Editing an antibody Fv against a Raineyella killer suppression protein

The target is a proteic killer suppression protein from Raineyella, or possibly one domain of it. The site is a largely helical, arginine-rich surface, together with an adjoining loop and part of a strand. Everything said here about binding is inferred from predicted structures, and none of it has been measured.

Target sequence: MRAVDKRLERLANDDAARTKQLGAQAARRLLLRINELKSCSSEAELRAGPGNWHPVLHDWPGCLAGRVSGDFRIIVELMNDGEPYWLIKEIGHAYEH

Starting Fv: VH: EVQLVESGGGLVQPGKSLKLSCEASGFTFSDYDMHWVRQAPGRGLESVAYIDESGSETKYADAVKGRFTVSRDNAKNLLFLQMNILKSEDTAMYYCARLEDADSYWGQGTMVTVSS VL: DIQMTQSPSSLPASLGDRVTINCQASQDIGKALNWYQQKPGKAPKLLIYYASLLVDGVPSRFSGSGSGRDSSFTISSLESEDIGSYYCQQSKTKPWTFGPGTKLEIK

Modelled complex:
Amino acid sequence: MRAVDKRLERLANDDAARTKQLGAQAARRLLLRINELKSCSSEAELRAGPGNWHPVLHDWPGCLAGRVSGDFRIIVELMNDGEPYWLIKEIGHAYEH
Amino acid sequence: EVQLVESGGGLVQPGKSLKLSCEASGFTFSDYDMHWVRQAPGRGLESVAYIDESGSETKYADAVKGRFTVSRDNAKNLLFLQMNILKSEDTAMYYCARLEDADSYWGQGTMVTVSS
Amino acid sequence: DIQMTQSPSSLPASLGDRVTINCQASQDIGKALNWYQQKPGKAPKLLIYYASLLVDGVPSRFSGSGSGRDSSFTISSLESEDIGSYYCQQSKTKPWTFGPGTKLEIK
Repeated sequence: MRAVDKRLERLANDDAARTKQLGAQAARRLLLRINELKSCSSEAELRAGPGNWHPVLHDWPGCLAGRVSGDFRIIVELMNDGEPYWLIKEIGHAYEH
Repeated sequence: EVQLVESGGGLVQPGKSLKLSCEASGFTFSDYDMHWVRQAPGRGLESVAYIDESGSETKYADAVKGRFTVSRDNAKNLLFLQMNILKSEDTAMYYCARLEDADSYWGQGTMVTVSS
Repeated sequence: DIQMTQSPSSLPASLGDRVTINCQASQDIGKALNWYQQKPGKAPKLLIYYASLLVDGVPSRFSGSGSGRDSSFTISSLESEDIGSYYCQQSKTKPWTFGPGTKLEIK
């Protein structure tokens, strides 16, 4: 699992940063999404599970979105460039309908 | 405060149809997946249907596949359950619910009785 | 659909007892499992989600554990307000199916 920038990497890996930037509820929910990414190796597996992961066809083609709050999502893509890994592309209000 | 209010239950004969409604308030309805869950008198909870936030993806319990249809009107904050070819085993209290992580919001339920 | 079972179906217990309810899934669900309490005439109340996470405001005497196909729910010291029915629910695959329930009673 990797992130496209340092802000996203900090949100994925630092408990205090998550809580400060997102609040307690969204930070907890983001941690659940992160744990699901660590335990799932395919899009099919991720979409079937508890994170309510959905394709994001318009704003993020080829990506899945998981809920972090009412307005906020985590956007990920399954990369397979040698080995499969999840790439975090956004955490925020970043998406379509 | 999140509120869910079911309506449309009642007494109906086997083989007939009934449409349930659930009115949502206190949250942005179009942002949330929704569930229908039922409970027969004196029995346990049973999932009935799931619908995603846009209405484009639905899932059904095996017992109701092909007979029930879940839908939503996001402009009106309404969730629906169309129940066709009703059977006596469909007799239950029907709840609409918003279920996600630590969040669990349920309506009061609407009673459906299928009897001749 | 994923089949869920619970044991025991009925559990008479005394105040102060440690109570354990078990839940089994028909396939591997990881930690995608919730626990609900239901009082007569009321909608279910979520106590535990993701197998072991306590909902804010739920007393610490409630706990959950497990992964894969087997999960358990524990009340460390039973109180009179804990009487009711308890349901596990898998959240691995929609529709999210429930166990048949455990009725907890004071003996």

Binder residues carry a VH or VL label, and unlabelled residues belong to the target. Numbering is sequential along each chain and follows no antibody scheme.

In the starting model, VH Asp101 in CDR-H3 forms salt bridges with Arg29 and Arg33, and VH Asp103 also pairs with Arg29. Arg67 is held by VH Asp31, Tyr32 and Glu100. VL Tyr49 and Tyr50 cover Leu32, VL Asp56 reaches Gln25 and Arg28, VL Lys92 pairs with Glu45, and VL Trp96 rests on Pro50. Each variant is built on, and compared with, the best design so far.

After VH D31L, predicted affinity for the target is greatly reduced. This CDR-H1 aspartate makes a backbone hydrogen bond to Arg67, and with leucine no reliable complex emerges. Leucine still has a backbone, so that bond alone does not explain the loss. A greasy side chain may simply suit this polar edge poorly.

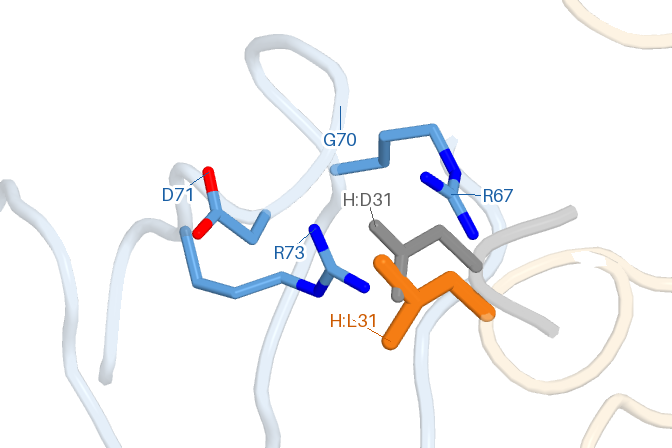
VH D31L near Arg67, Asp71 and Arg73, with the old side chain gray, the new one orange and target residues blue. Throughout, dashed lines are the polar contacts of just the one model drawn; the description keeps to bonds found in a majority of the models.

With VH D101I/VL T93D, binding is expected to fall sharply. VH Asp101 pairs with Arg29 and Arg33, while VL Thr93 in CDR-L3 only grazes Ala48. The variant has no dependable pose. Isoleucine cannot form salt bridges, which makes it a natural suspect, but the two edits are not separated.

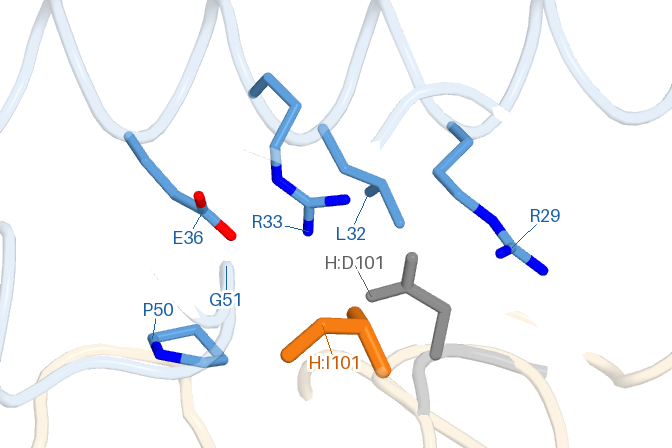
VH D101I near Arg29, Leu32 and Arg33, with the two designs superimposed.

Given VL K94V, affinity will probably drop a long way. The CDR-L3 lysine only brushes Arg47, Ala48 and Gly49, yet valine leaves the binding mode uncertain. Such light contacts do not account for so large an effect.

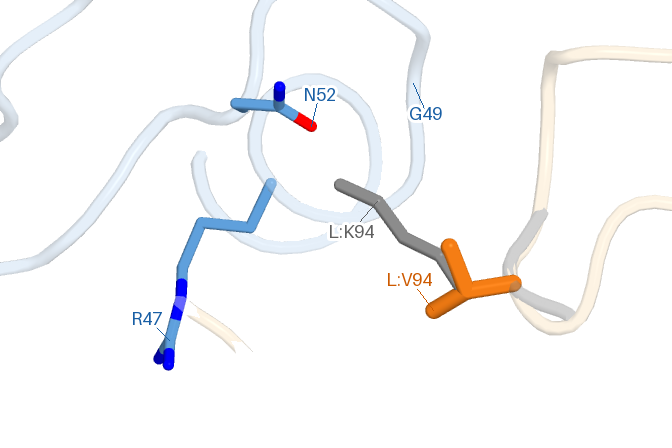
VL K94V near Arg47, Gly49 and Asn52, with the two designs superimposed.

Variant VH D101G/VL Y49L has much lower predicted affinity than the best design so far. Glycine removes the carboxylate serving Arg29 and Arg33, and leucine replaces the framework ring lying against Leu32. No convincing pose remains, and either loss could be responsible.

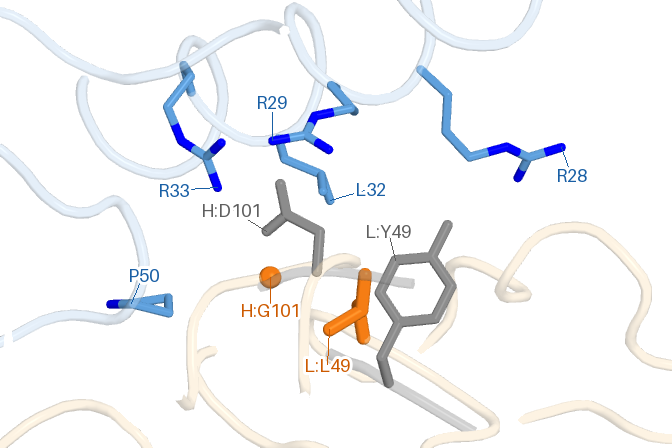
VH D101G/VL Y49L near Arg28, Arg29, Leu32 and Arg33.

After VH L99Q/D101E, computed affinity is far lower. VH Leu99 has no consistent target contact, though it could help shape CDR-H3. Glutamate keeps the charge of VH Asp101 but adds a methylene, which may misplace it between Arg29 and Arg33. With no trustworthy pose, both ideas remain guesses.

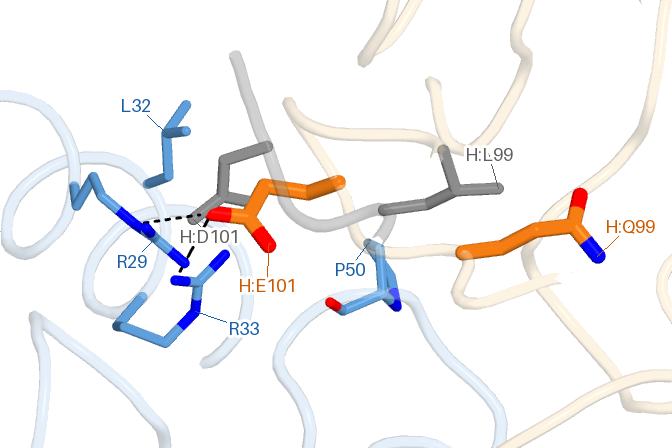
VH L99Q/D101E near Arg29, Leu32 and Arg33.

With VL T93N, binding is expected to weaken greatly. The threonine makes only glancing contact with Ala48, but asparagine alone is enough to leave the complex unresolved. The contacts offer no explanation. This does show that the earlier VL T93D edit cannot be assumed harmless.

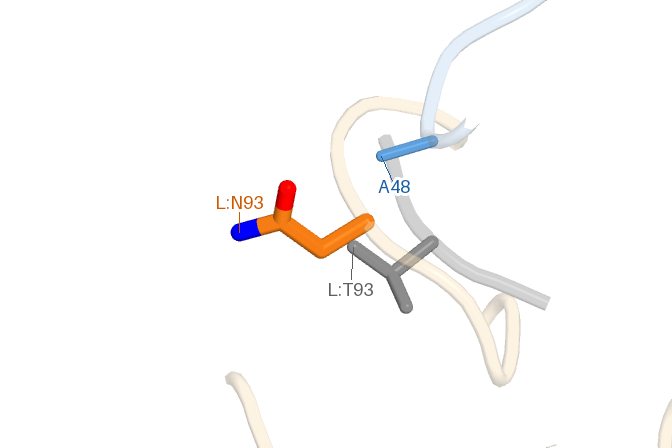
VL T93N beside Ala48.

Given VH D31E/D101Y, affinity will probably decrease steeply. The first edit lengthens the acid beside Arg67, and the second puts a bulky neutral ring where aspartate bridges Arg29 and Arg33. No reliable pose results. Losing those salt bridges is a plausible cause, although the CDR-H1 edit may contribute.

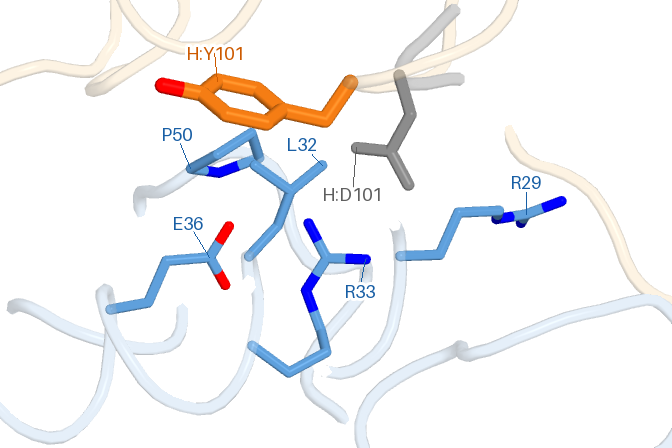
VH D101Y near Arg29, Arg33 and Glu36.

Variant VH D33E/VL D56S is predicted to bind far more weakly. VH Asp33 sits at the fringe of Asn52 and His54, while VL Asp56 in CDR-L2 hydrogen bonds to Gln25 and pairs with Arg28. Serine gives up that charge and glutamate needs more room, but without a credible pose the blame cannot be divided. The starting Fv remains the best design so far.

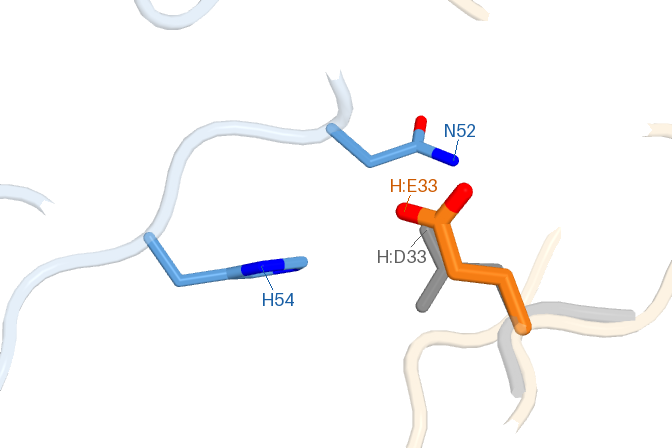
VH D33E near Asn52 and His54, with the two designs superimposed.

After VH E53M, predicted affinity improves. The CDR-H2 glutamate hardly reaches His54, whereas methionine settles against it. A flexible, nonpolar side chain can cover a histidine ring without the cost of stripping water from a charge, which may explain the gain. Elsewhere, VH Glu57 gains a salt bridge to Arg47 and VH Asp101 loses its packing against Arg29. This edit is carried forward.

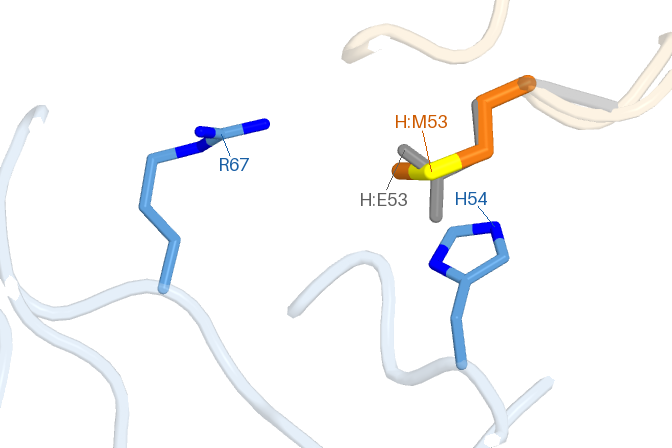
VH E53M near His54 and Arg67, with the two designs superimposed.

With VH A102E/VL K92R, binding is expected to increase. VH Ala102 has no lasting contact, but glutamate hydrogen bonds to Gln25 and joins the CDR-H3 acids around Arg29. Arginine at VL 92 keeps the Glu45 salt bridge, lies against that residue, and hydrogen bonds to the side chain and backbone of Ser39, as its broad guanidinium group allows. VH Asp101 meanwhile loses a packing contact with Leu32. Either edit could drive the gain, and both are kept.

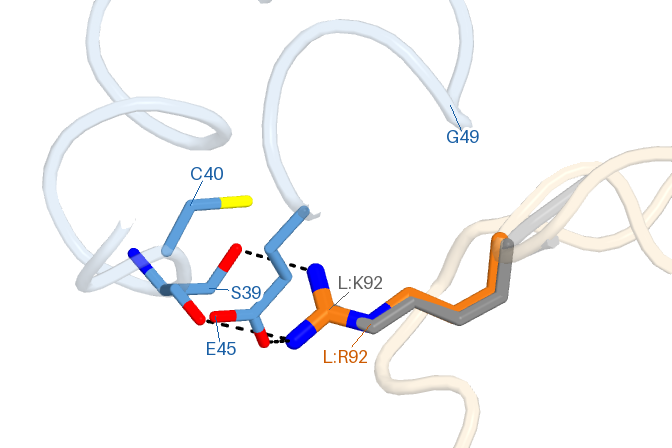
VL K92R near Ser39, Cys40 and Glu45.

Given VH D31K/VL Y50E, affinity will probably stay about level. VH Asp31 now makes backbone hydrogen bonds to Asn52 and Arg67. Lysine keeps the Arg67 bond, drops the other and finds a salt bridge with Asp71. In CDR-L2, glutamate still lies against Leu32 but lacks the tyrosine's hydrogen bond to Asn35. Gains and losses may cancel, and evidently VH 31 need not be acidic in this setting. Neither edit is kept.

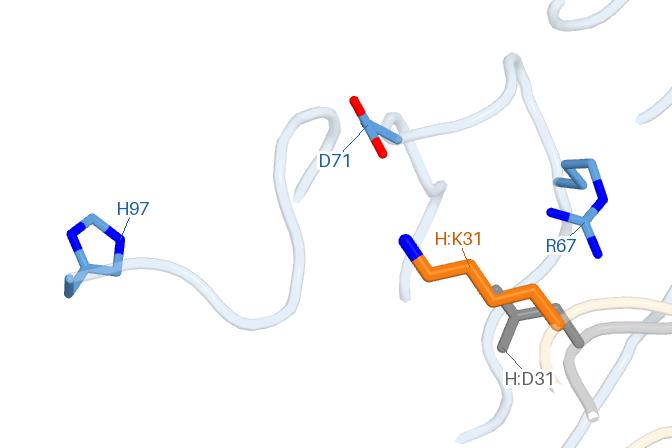
VH D31K near Arg67, Asp71 and His97.

Variant VH Y32F/VL Y50I has lower predicted affinity. Phenylalanine stays against Arg67 just as tyrosine does. Isoleucine at VL 50, however, loses the Asn35 hydrogen bond and only skims Leu32 and Pro50. The contacts point toward the VL edit, perhaps because a short, branched side chain lacks the reach of tyrosine or glutamate.

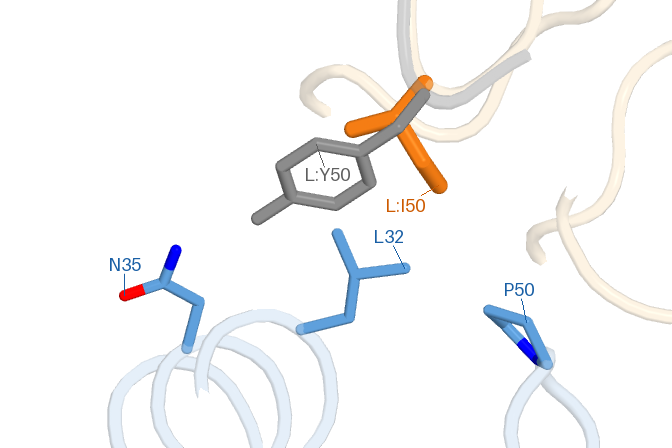
VL Y50I near Leu32, Asn35 and Pro50.

After VH M53A/E102A, modelled affinity is greatly reduced. The alanines remove the side chain covering His54 and the acid serving Gln25 and Arg29, and no dependable pose is left. Earlier designs dock with alanine at VH 102, so that reversal seems unlikely to be the whole story.

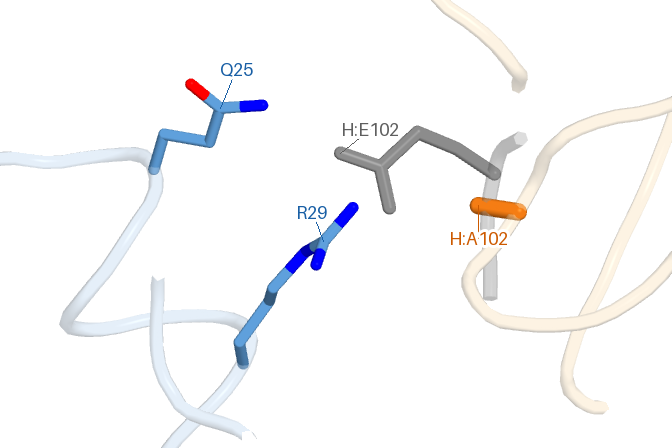
VH E102A near Gln25 and Arg29, with the two designs superimposed.

With VH Y32F/VL T93S, binding is expected to strengthen. Neither contact changes much: the ring still rests against Arg67, and serine grazes Ala48 as threonine does. The differences appear elsewhere, as VH Asp101 returns to Leu32 and VL Tyr49 hydrogen bonds to Arg28. A small shift in fit may be responsible. Both edits are carried forward, and the result adds to the suspicion that VL Y50I caused the earlier decline.

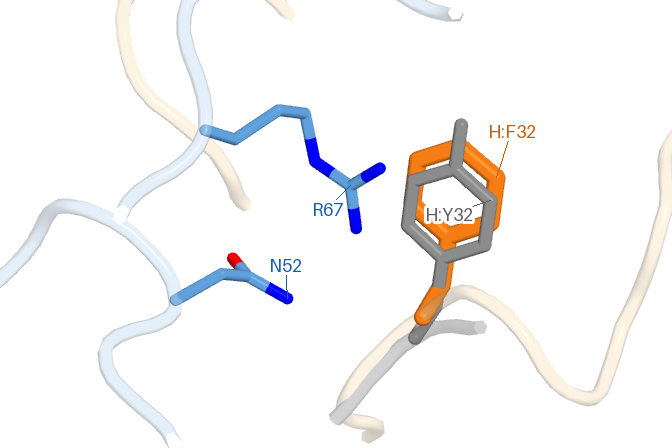
VH Y32F near Asn52 and Arg67.

Given VH D101E/VL W96N, affinity will probably fall a great deal. VH Asp101 occupies a demanding spot, pairing with Arg29 and Arg33 and touching Leu32 while close to the like-charged Glu36. VL Trp96 covers Gly49 and Pro50 and hydrogen bonds to the Ala48 backbone. Asparagine cannot supply that broad surface, so both edits disturb well-connected residues, and no reliable complex forms in the model.

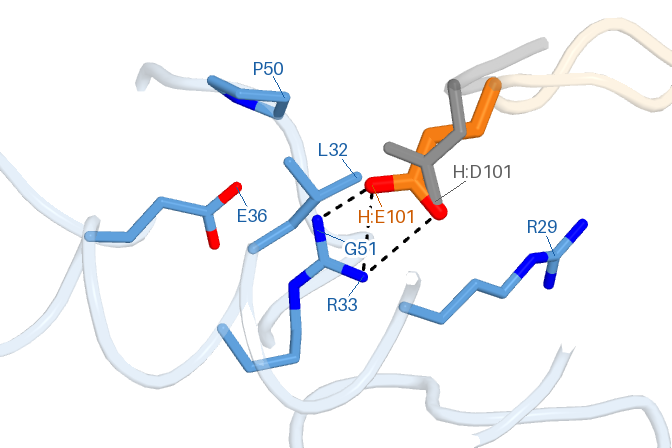
VH D101E near Arg29, Leu32, Arg33 and Glu36.

Variant VH D31M/D101E is predicted to bind much more weakly. Methionine loses the backbone hydrogen bond to Arg67 and only brushes Asn52, Arg67 and His97. Glutamate keeps Arg33 and stays near Glu36 but lets go of Arg29 and Leu32. VH Phe32 and Glu100 also lose their packing against Arg67, and VH Glu100 loses a salt bridge to Arg29. New links from VH Asp33 to His54 and VH Glu102 to Arg28 apparently do not compensate. The pattern suggests that keeping a charge is not enough if its reach changes, though the methionine may share the blame.

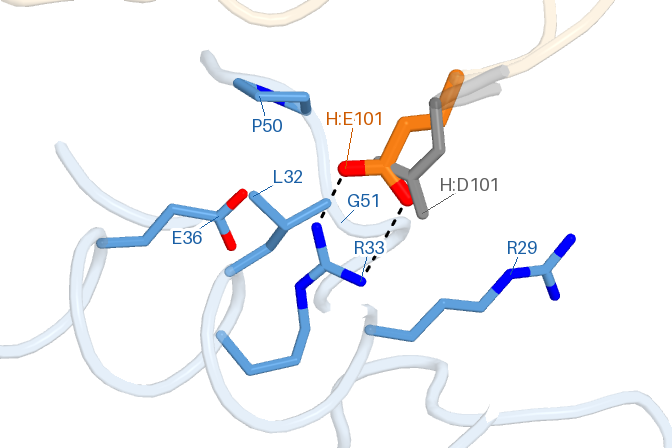
VH D101E among Arg29, Arg33, Glu36 and Pro50.

After VL S93K/K94R, predicted affinity is reduced. In the best design so far, VL Lys94 hydrogen bonds to the backbone of Arg47 and Gly49 and lies against Ala48, main chain bonded to main chain. Arginine keeps all this and adds a bond to the Ala48 backbone, while lysine at VL 93 merely grazes Ala48. The contacts do not explain the decline, although extra positive charge near Arg47 could be unfavorable.

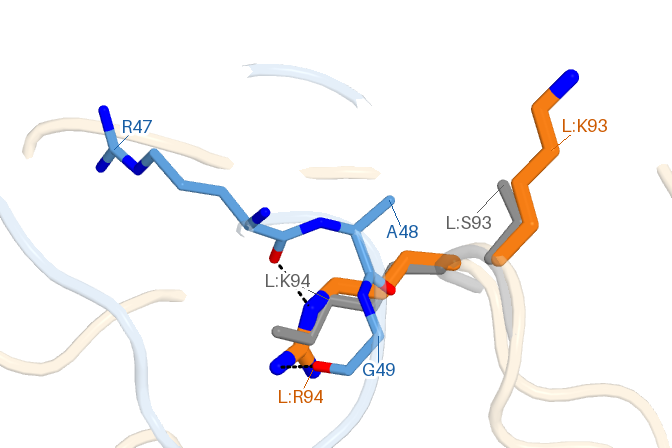
VL S93K/K94R beside Arg47, Ala48 and Gly49.

With VL A32M/K94T, binding is expected to increase. The CDR-L1 alanine has no regular contact, whereas methionine reaches Glu36 and Pro50, plausibly filling spare space. Threonine gives up the lysine's bonds to Arg47 and Gly49 but keeps the packing and main-chain bond with Ala48. VL Tyr49 loses its hydrogen bond to Arg28, and VL Arg92 loses the one to the Ser39 side chain. Added packing may outweigh these losses, but neither edit is tested alone. Threonine is close in shape to the valine tried earlier, so its hydroxyl or the changed surroundings may matter. Both edits are kept.

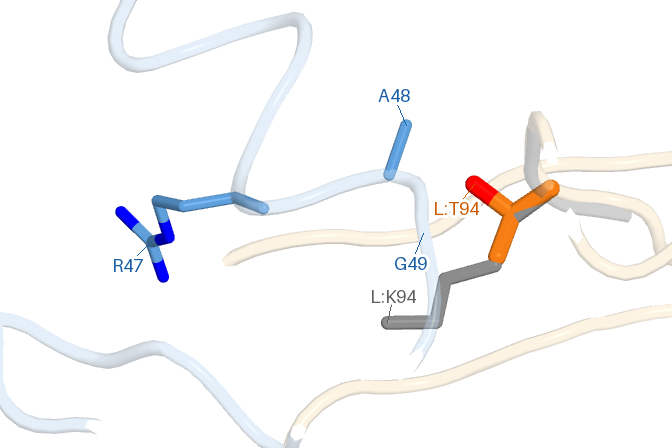
VL K94T beside Arg47, Ala48 and Gly49.

That variant is the best overall, carrying VH Y32F/E53M/A102E and VL A32M/K92R/T93S/K94T. Its interface is modelled with confidence, and its predicted binding is far better than that of the starting Fv.

Final Fv: VH: EVQLVESGGGLVQPGKSLKLSCEASGFTFSDFDMHWVRQAPGRGLESVAYIDMSGSETKYADAVKGRFTVSRDNAKNLLFLQMNILKSEDTAMYYCARLEDEDSYWGQGTMVTVSS VL: DIQMTQSPSSLPASLGDRVTINCQASQDIGKMLNWYQQKPGKAPKLLIYYASLLVDGVPSRFSGSGSGRDSSFTISSLESEDIGSYYCQQSRSTPWTFGPGTKLEIK

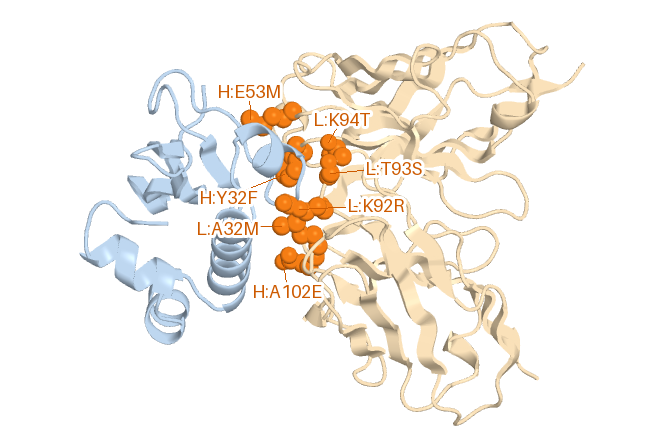
The whole final complex, with the target pale blue, the binder pale orange and side chains that differ from the start as orange spheres.

For this target, the predictions favor an acidic CDR-H3, VH 100 to 103, facing Arg29, Arg33 and Arg67. Aspartate looks especially suitable at VH 101: every variant replacing it fares far worse, even with glutamate, although each also carries a second edit. Around that charged center, the models favor an aromatic ring at VH 32 against Arg67, tyrosines at VL 49 and 50 over Leu32, and tryptophan at VL 96 over Gly49 and Pro50. Methionine at VH 53, against His54, is the one gain traceable to a single edit. Methionine at VL 32 beside Pro50 and arginine at VL 92 for Glu45 and Ser39 each help as part of a pair.

The predictions also favor serine or threonine at VL 93 and a polar residue at VL 94 that keeps the main chain against Ala48. They argue against greasy side chains at VH 31, isoleucine at VL 50, asparagine at VL 93, valine at VL 94 and added positive charge in that part of CDR-L3. Lightly touching positions deserve care too, since a single edit there can cost the whole predicted pose.